Fitting a minibinder to a helical WXG100 protein

How can a small protein grip a long helical surface where oily side chains lie among charged ones? Burying the oily groups is favorable, but stripping water from a charge is costly unless it finds a partner. That was the problem posed by our target, a WXG100 family type VII secretion target from Arachnia.

The target sequence, possibly one domain of the protein, was: MSEDIKVSFSAIQQLATDVQNESNKIQTSLDTLDGEVKKLYGSWDGQAQQAYQASKAKWDQKMADMHSILQDLHGKVGEAGVQYQNTESRNASRFEA

The starting binder, 85 residues forming two helices, was: MSKKDKDKDRDKEREKIRKSIEKILKLKDEEDEFYEEFVDEFFKVLKDNDDPQIKLVEKGFDEFFKEKKKLKKRLLKLLEAIEED

Structure prediction before any mutation:
């Protein structure tokens, strides 16, 4: 198969958006999980609940860190795409000399 | 802008994006180890508990890890795409 799989910056930008959307889905799934665990609190002694809450706080921090890096990644991909468009527009206008 | 300058700009942007992806993958691997250790201890504590809510909690962990696996797949696709460009 000699079909060139040519990756444009618009395709790269879509992949970066898909990554960001997946990160949002991960956060939703974590929120849902937390809600389901909270429904167990009546069936558990307080030490198990406290252990979960301590771990959840660490998970929240790690998720915040990951979201920050993913937002930065999405911005970098967007910046690269703008630079390509600006370069192409500048090149086209240079025929006006 | 010459062709040389254009190629250098592409390489710099590609490298920045690659470094960000590698950082995210490293963070994800560290988080996975942390989550796996917690999940093991969490369900050890619940092993003798008959509350049917525990099955819903298991599903919650399963969905969480499924979405994290999808994130890794999408990051690897993005990495492959920028390396071909």
């Amino acid at each position: 198969m000699s079909e060139d799989i040519k990756v444009s910056f618009s395709a790269i930008q879509q992949l970066a958006t898909d990554v960001q959307n997946e990160s949002n889905k991960i956060q939703t799934s974590l929120d849902t999980l937390d809600g389901e665990v909270k429904k167990l609190y009546g069936s558990w002694d307080g030490q198990a609940q406290q252990a979960y809450q301590a771990s959840k706080a660490k998970w929240d921090q790690k998720m915040a860190d990951m979201h920050s890096i993913l937002q930065d990644l999405h911005g970098k991909v967007g910046e690269a795409g703008v630079q390509y468009q600006n370069t192409e527009s500048r090149n086209a206008s240079r025929f006006e000399a | 802008m010459s062709k040389k300058d254009k190629d250098k700009d592409r390489d710099k942007e590609r490298e920045k994006i690659r470094k960000s992806i590698e950082k995210i993958l490293k963070l994800k691997d560290e988080e996975d180890e942390f989550y796996e250790e917690f999940v093991d201890e969490f369900f050890k504590v619940l092993k003798d508990n008959d509350d049917p809510q525990i099955k819903l909690v298991e599903k919650g962990f399963d969905e969480f890890f499924k979405e994290k696996k999808k994130l890794k797949k999408r990051l690897l696709k993005l990495l492959e795409a920028i390396e071909e460009d």

Every structure and binding effect here, however plausible, was computed rather than measured. In each round, a script made replacements in the best binder so far, the working design, and the result was compared with it.

We began with K6L+L27V. On the binder's first helix, K6 grazed target T87 and L27 rested on target M66. The pair was predicted to make binding stronger, and it entered the working design. L6 brushed target T87 and N91, while V27 stayed on M66. On the second helix, binder F64 and L71 reached target W59 and L70, although some first-helix contacts lapsed. The helices may have settled more favorably, but neither replacement could be credited alone.

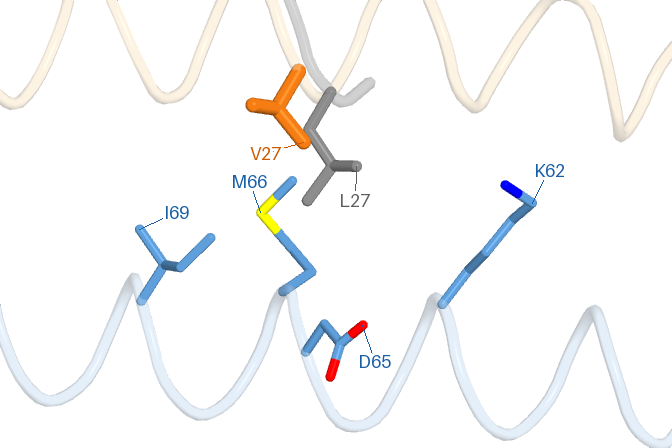
Binder L27V near target K62, D65, M66 and I69, with the old side chain gray, the new one orange and target residues blue. Throughout, dashed lines are the polar contacts of just the one model drawn; the text follows the consensus of the predictions, so the two can differ.

Round two tried F38M, where the phenylalanine lay against target Y52, S55 and W59. In the model, this appeared to leave the binder no better or worse at binding, so F38 stayed. Methionine reached the same partners, suggesting that a flexible nonpolar chain could stand in for the ring.

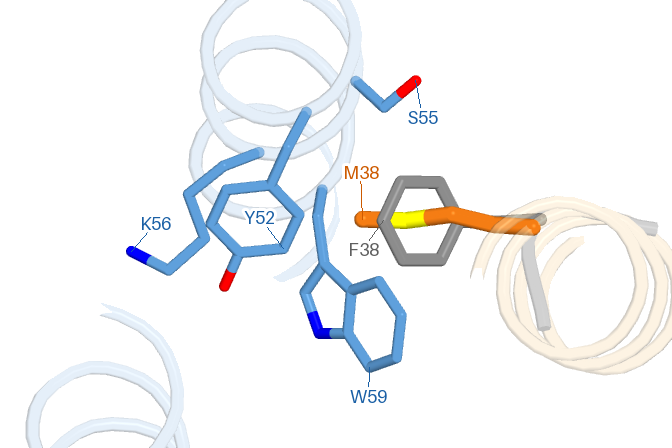
Binder F38M with target Y52, S55, K56 and W59.

Next came L75G, at a second-helix leucine that leaned on target V19. Predicted affinity fell sharply. Glycine scarcely reached V19, so the replacement probably left a hollow in the interface, and it may also have loosened the helix.

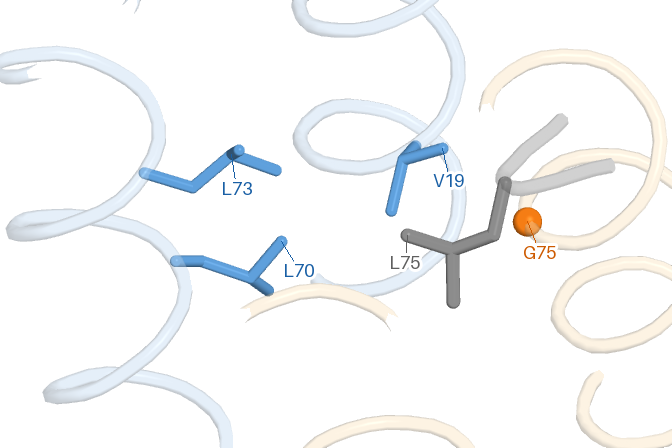
Binder L75G with target V19, L70 and L73.

G60F changed a second-helix glycine that only skimmed target L33. With this variant, the modelled binder held the target far more loosely. The ring met target T32 and E36, but binder V57, F61 and F64 lost touch with target L40, W59 and M63, respectively. The added bulk seemed to disrupt the neighboring fit.

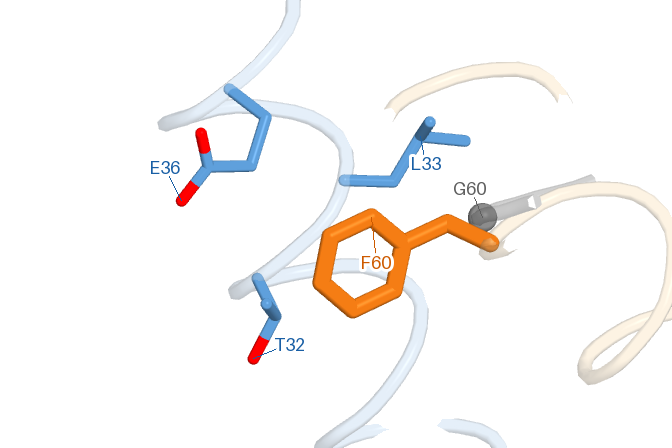
Binder G60F with target T32, L33 and E36.

Round five combined F42G+R74F. Binder F42 sat among target V37, W44 and Y52, while binder R74 lay along target D18, V19 and E22, forming a salt bridge with E22 despite the nearby positive K25. The pair left a much weaker predicted binder, and the model could not place it reliably on the target. Losing the ring, the salt bridge or both could have been responsible.

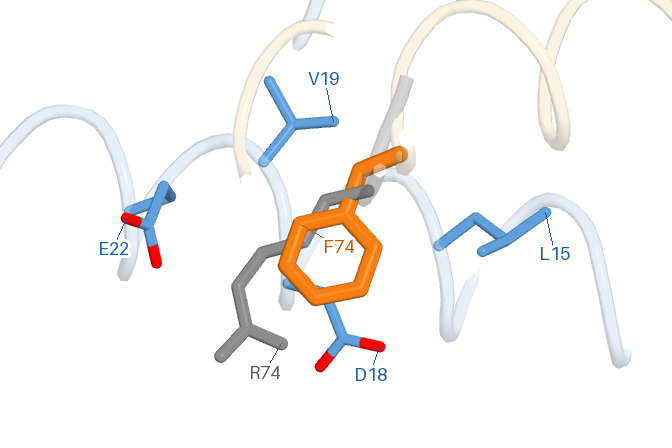
Binder R74F with target L15, D18, V19 and E22.

I24E followed, at a first-helix isoleucine nestled among target M66, I69, L70 and L73. This variant was predicted to bind less strongly. Glutamate kept I69 and L70 but lost M66 and L73, and its charge was presumably costly to bury in such oily surroundings.

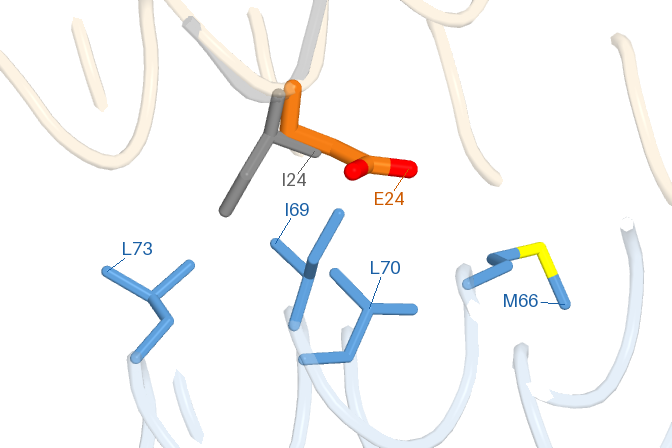
Binder I24E with target M66, I69, L70 and L73.

L75V returned to the leucine facing target V19. It made computed binding weaker, though less drastically than glycine had. Valine still touched V19, but binder R74 no longer did. The shorter, branched side chain probably filled the space less well.

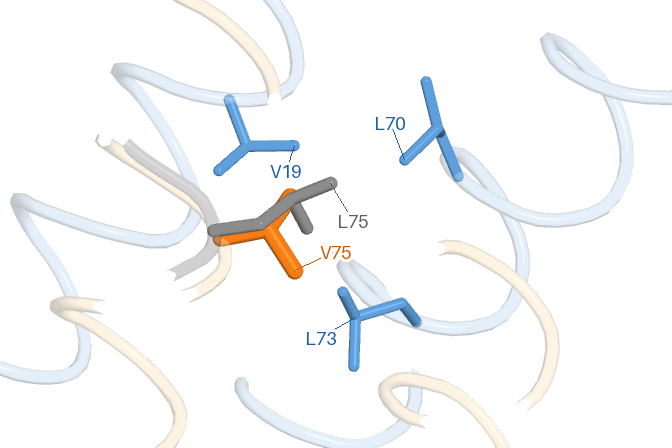
Binder L75V with target V19, L70 and L73.

Round eight paired F42Y+E67Q. Binder F42 occupied its patch at target V37, W44 and Y52, and binder E67 touched target I26 close to the like charge of target E22. In the model, the pair left the binder far worse at binding. Q67 met target K25, while Y42 made no consistent contact. A hydroxyl may have suited that nonpolar patch poorly, but the replacements were not tested separately.

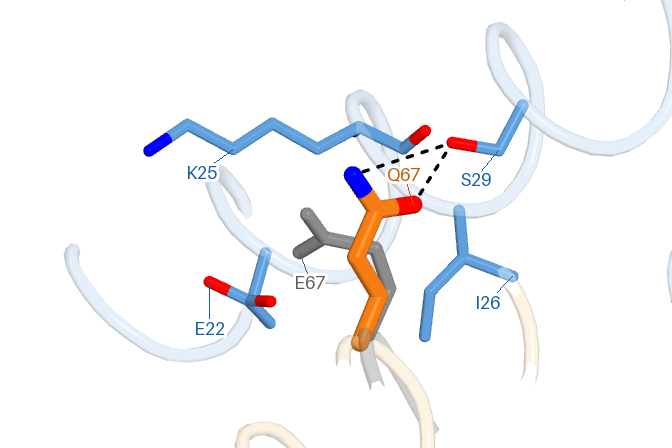
Binder E67Q with target E22, K25, I26 and S29.

Then came I21P, where a first-helix isoleucine rested on target L73. Predicted affinity decreased. Proline only brushed L73, and binder I24 lost that contact too. Lacking a backbone hydrogen to donate, proline may have distorted the helix.

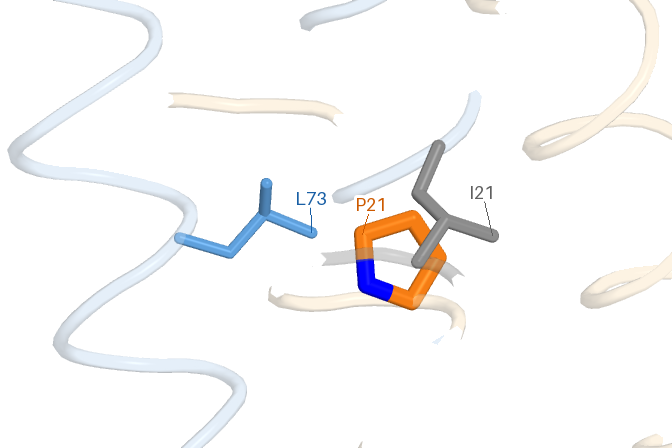
Binder I21P with target L73.

In I17A+F34L, both sites lay on the first helix, I17 against target V77 and F34 across target K58, W59 and K62. The modelled binder now held the target more loosely. A17 left V77 and merely grazed target L73, while L34 kept the lysines but lost W59. Either loss of nonpolar contact might have mattered.

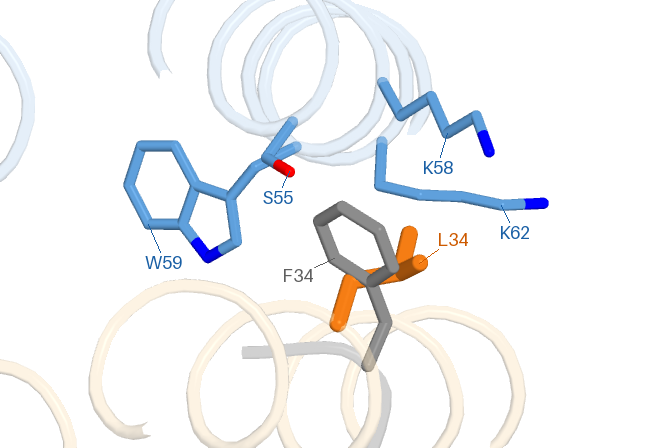
Binder F34L with target S55, K58, W59 and K62.

F34A then changed only the ring spanning target K58, W59 and K62. It left a binder predicted to be about equally good, and F34 stayed. Alanine touched only W59, while binder E30 gained a salt bridge to target K62, perhaps compensating. The ring thus looked dispensable, which cast suspicion on I17A in the previous round without proving its role.

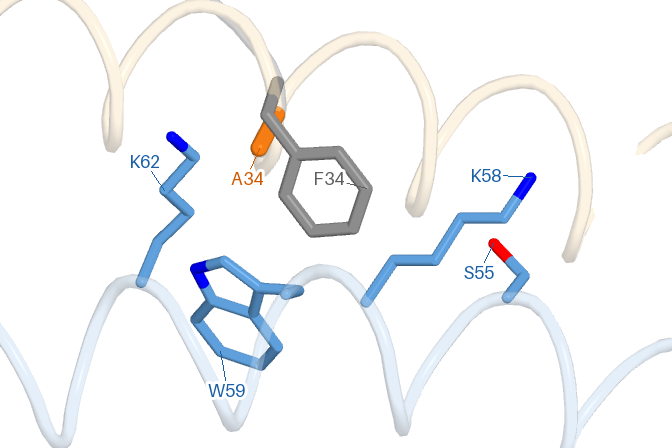
Binder F34A with target S55, K58, W59 and K62.

Round twelve tried E31D, at a first-helix glutamate that lay against target K62 without forming a salt bridge. The variant was predicted to bind more strongly and became the working design. Aspartate kept the contact and added the salt bridge. The charge was unchanged, so the shorter chain probably positioned it better.

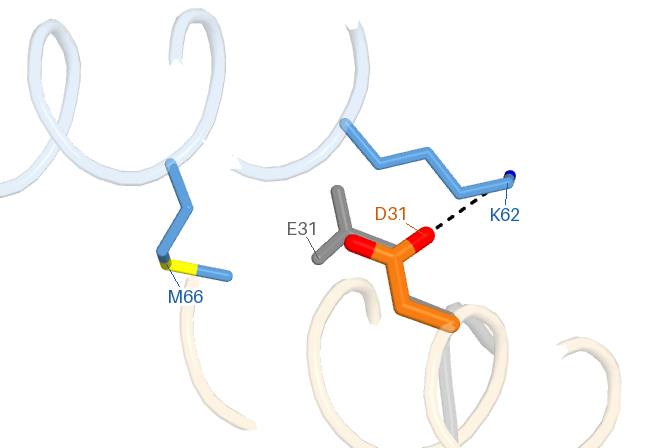
Binder E31D with target K62 and M66.

I21V+L75F altered the binder residues resting on target L73 and V19, respectively. Together they made predicted binding much weaker. V21 kept L73, and F75 touched V19 and target L70, but binder L78 lost target A16 and L73. The ring may have been too large for a space that suited leucine, though I21V could have contributed.

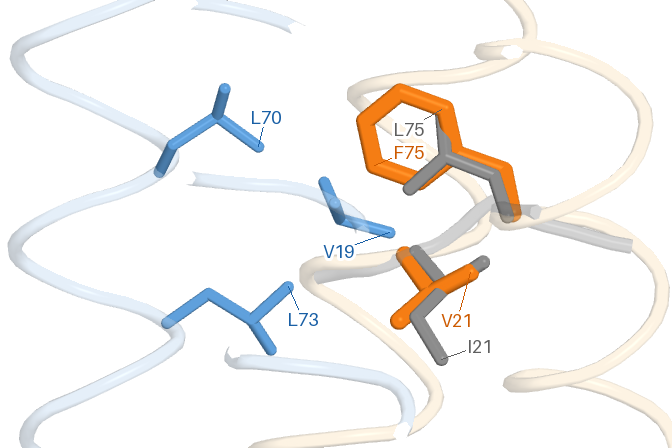
Binder I21V+L75F with target V19, L70 and L73.

S20A changed a first-helix serine in glancing contact with target L73 and K76. In the model, binding appeared about the same, and the serine stayed. Alanine skimmed the same residues, so the hydroxyl seemed to contribute little.

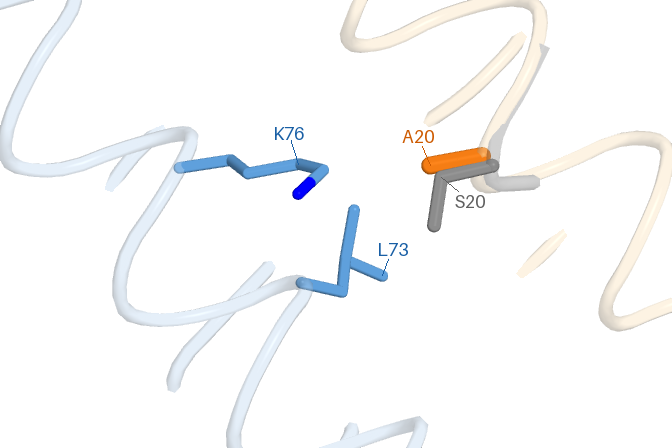
Binder S20A with target L73 and K76.

M1I came next, at the binder's terminal methionine, which just reached target R90. Computed affinity decreased. Isoleucine grazed R90 in the same way, so the local contacts offered no explanation. Farther off, binder E30 displaced D31 as the salt bridge partner of target K62, for unclear reasons.

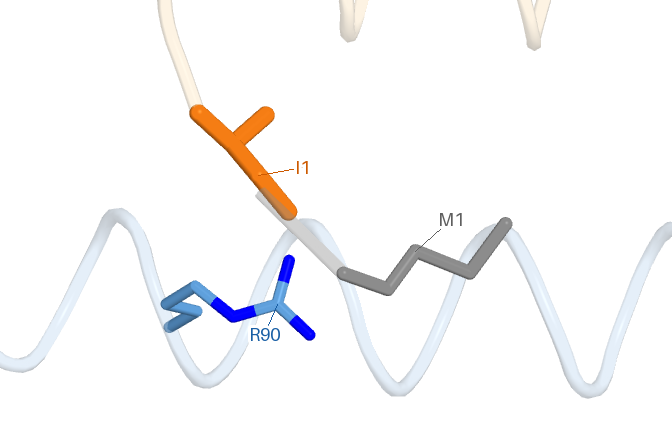
Binder M1I near target R90, with the old binder overlaid on the new pose.

L46V shortened a leucine near the end of the first helix that leaned on W44 in the target's loop. The modelled binder held the target much as before, and L46 stayed. Valine still reached W44, suggesting that either nonpolar side chain sufficed.

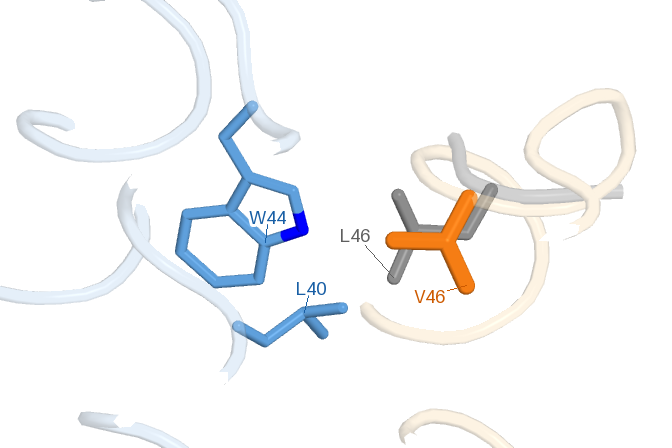
Binder L46V with target L40 and W44.

Y35Q replaced a first-helix tyrosine lying against target W59 and K62. It left a stronger predicted binder and was carried forward. Glutamine kept W59 but let go of K62, and binder F38 gained target K56. The slimmer side chain may have eased crowding, though the contacts did not settle the cause.

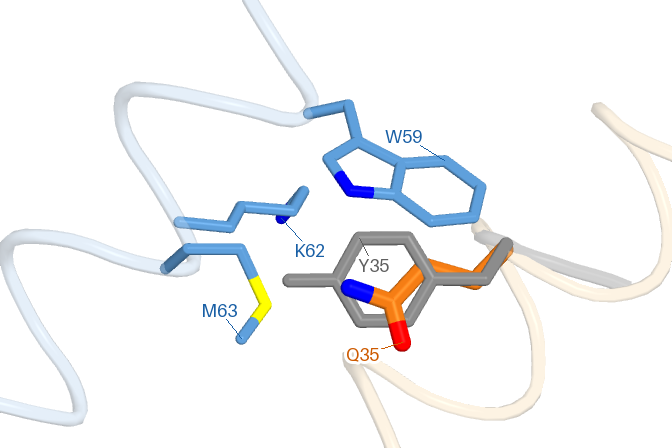
Binder Y35Q with target W59, K62 and M63.

The best design overall therefore carried K6L+L27V+E31D+Y35Q. It had a confidently modelled interface and was predicted to bind far better than the starting binder.

Its sequence was: MSKKDLDKDRDKEREKIRKSIEKILKVKDEDDEFQEEFVDEFFKVLKDNDDPQIKLVEKGFDEFFKEKKKLKKRLLKLLEAIEED

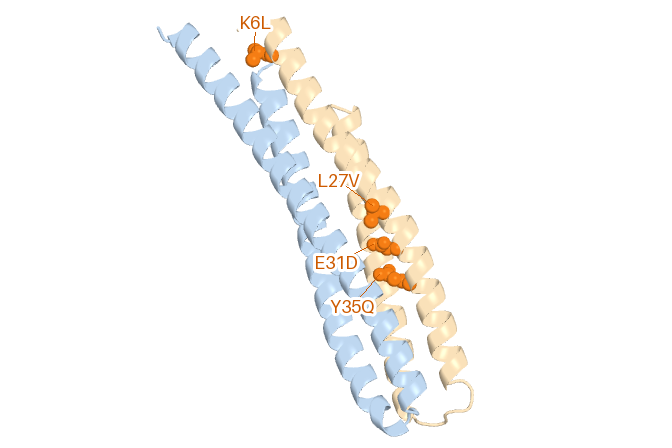
The final complex, with the target pale blue, the binder pale orange and side chains that differ from the start as orange spheres.

So what did this target want? The predictions favored well-fitted nonpolar side chains along both binder helices: leucine at 75 against target V19, isoleucine at 24 among target M66, I69, L70 and L73, and isoleucine at 21 on target L73. Paired replacements gave more tentative support to keeping binder I17 on target V77, binder F42 by target W44 and binder R74 bridging to target E22. Binder F61, F64, L71 and L78 also lined the interface but were never varied.

Around target W59 and K62, the predictions favored aspartate at binder position 31 and glutamine over tyrosine at 35, while L6 and V27 helped as a pair. Binder positions 20, 34, 38 and 46 each tolerated a different side chain. The things to avoid, by these predictions, were a buried charge at 24, proline at 21, a bulky ring at 60, shrinking or possibly enlarging the leucine at 75 and, less explicably, isoleucine at position 1.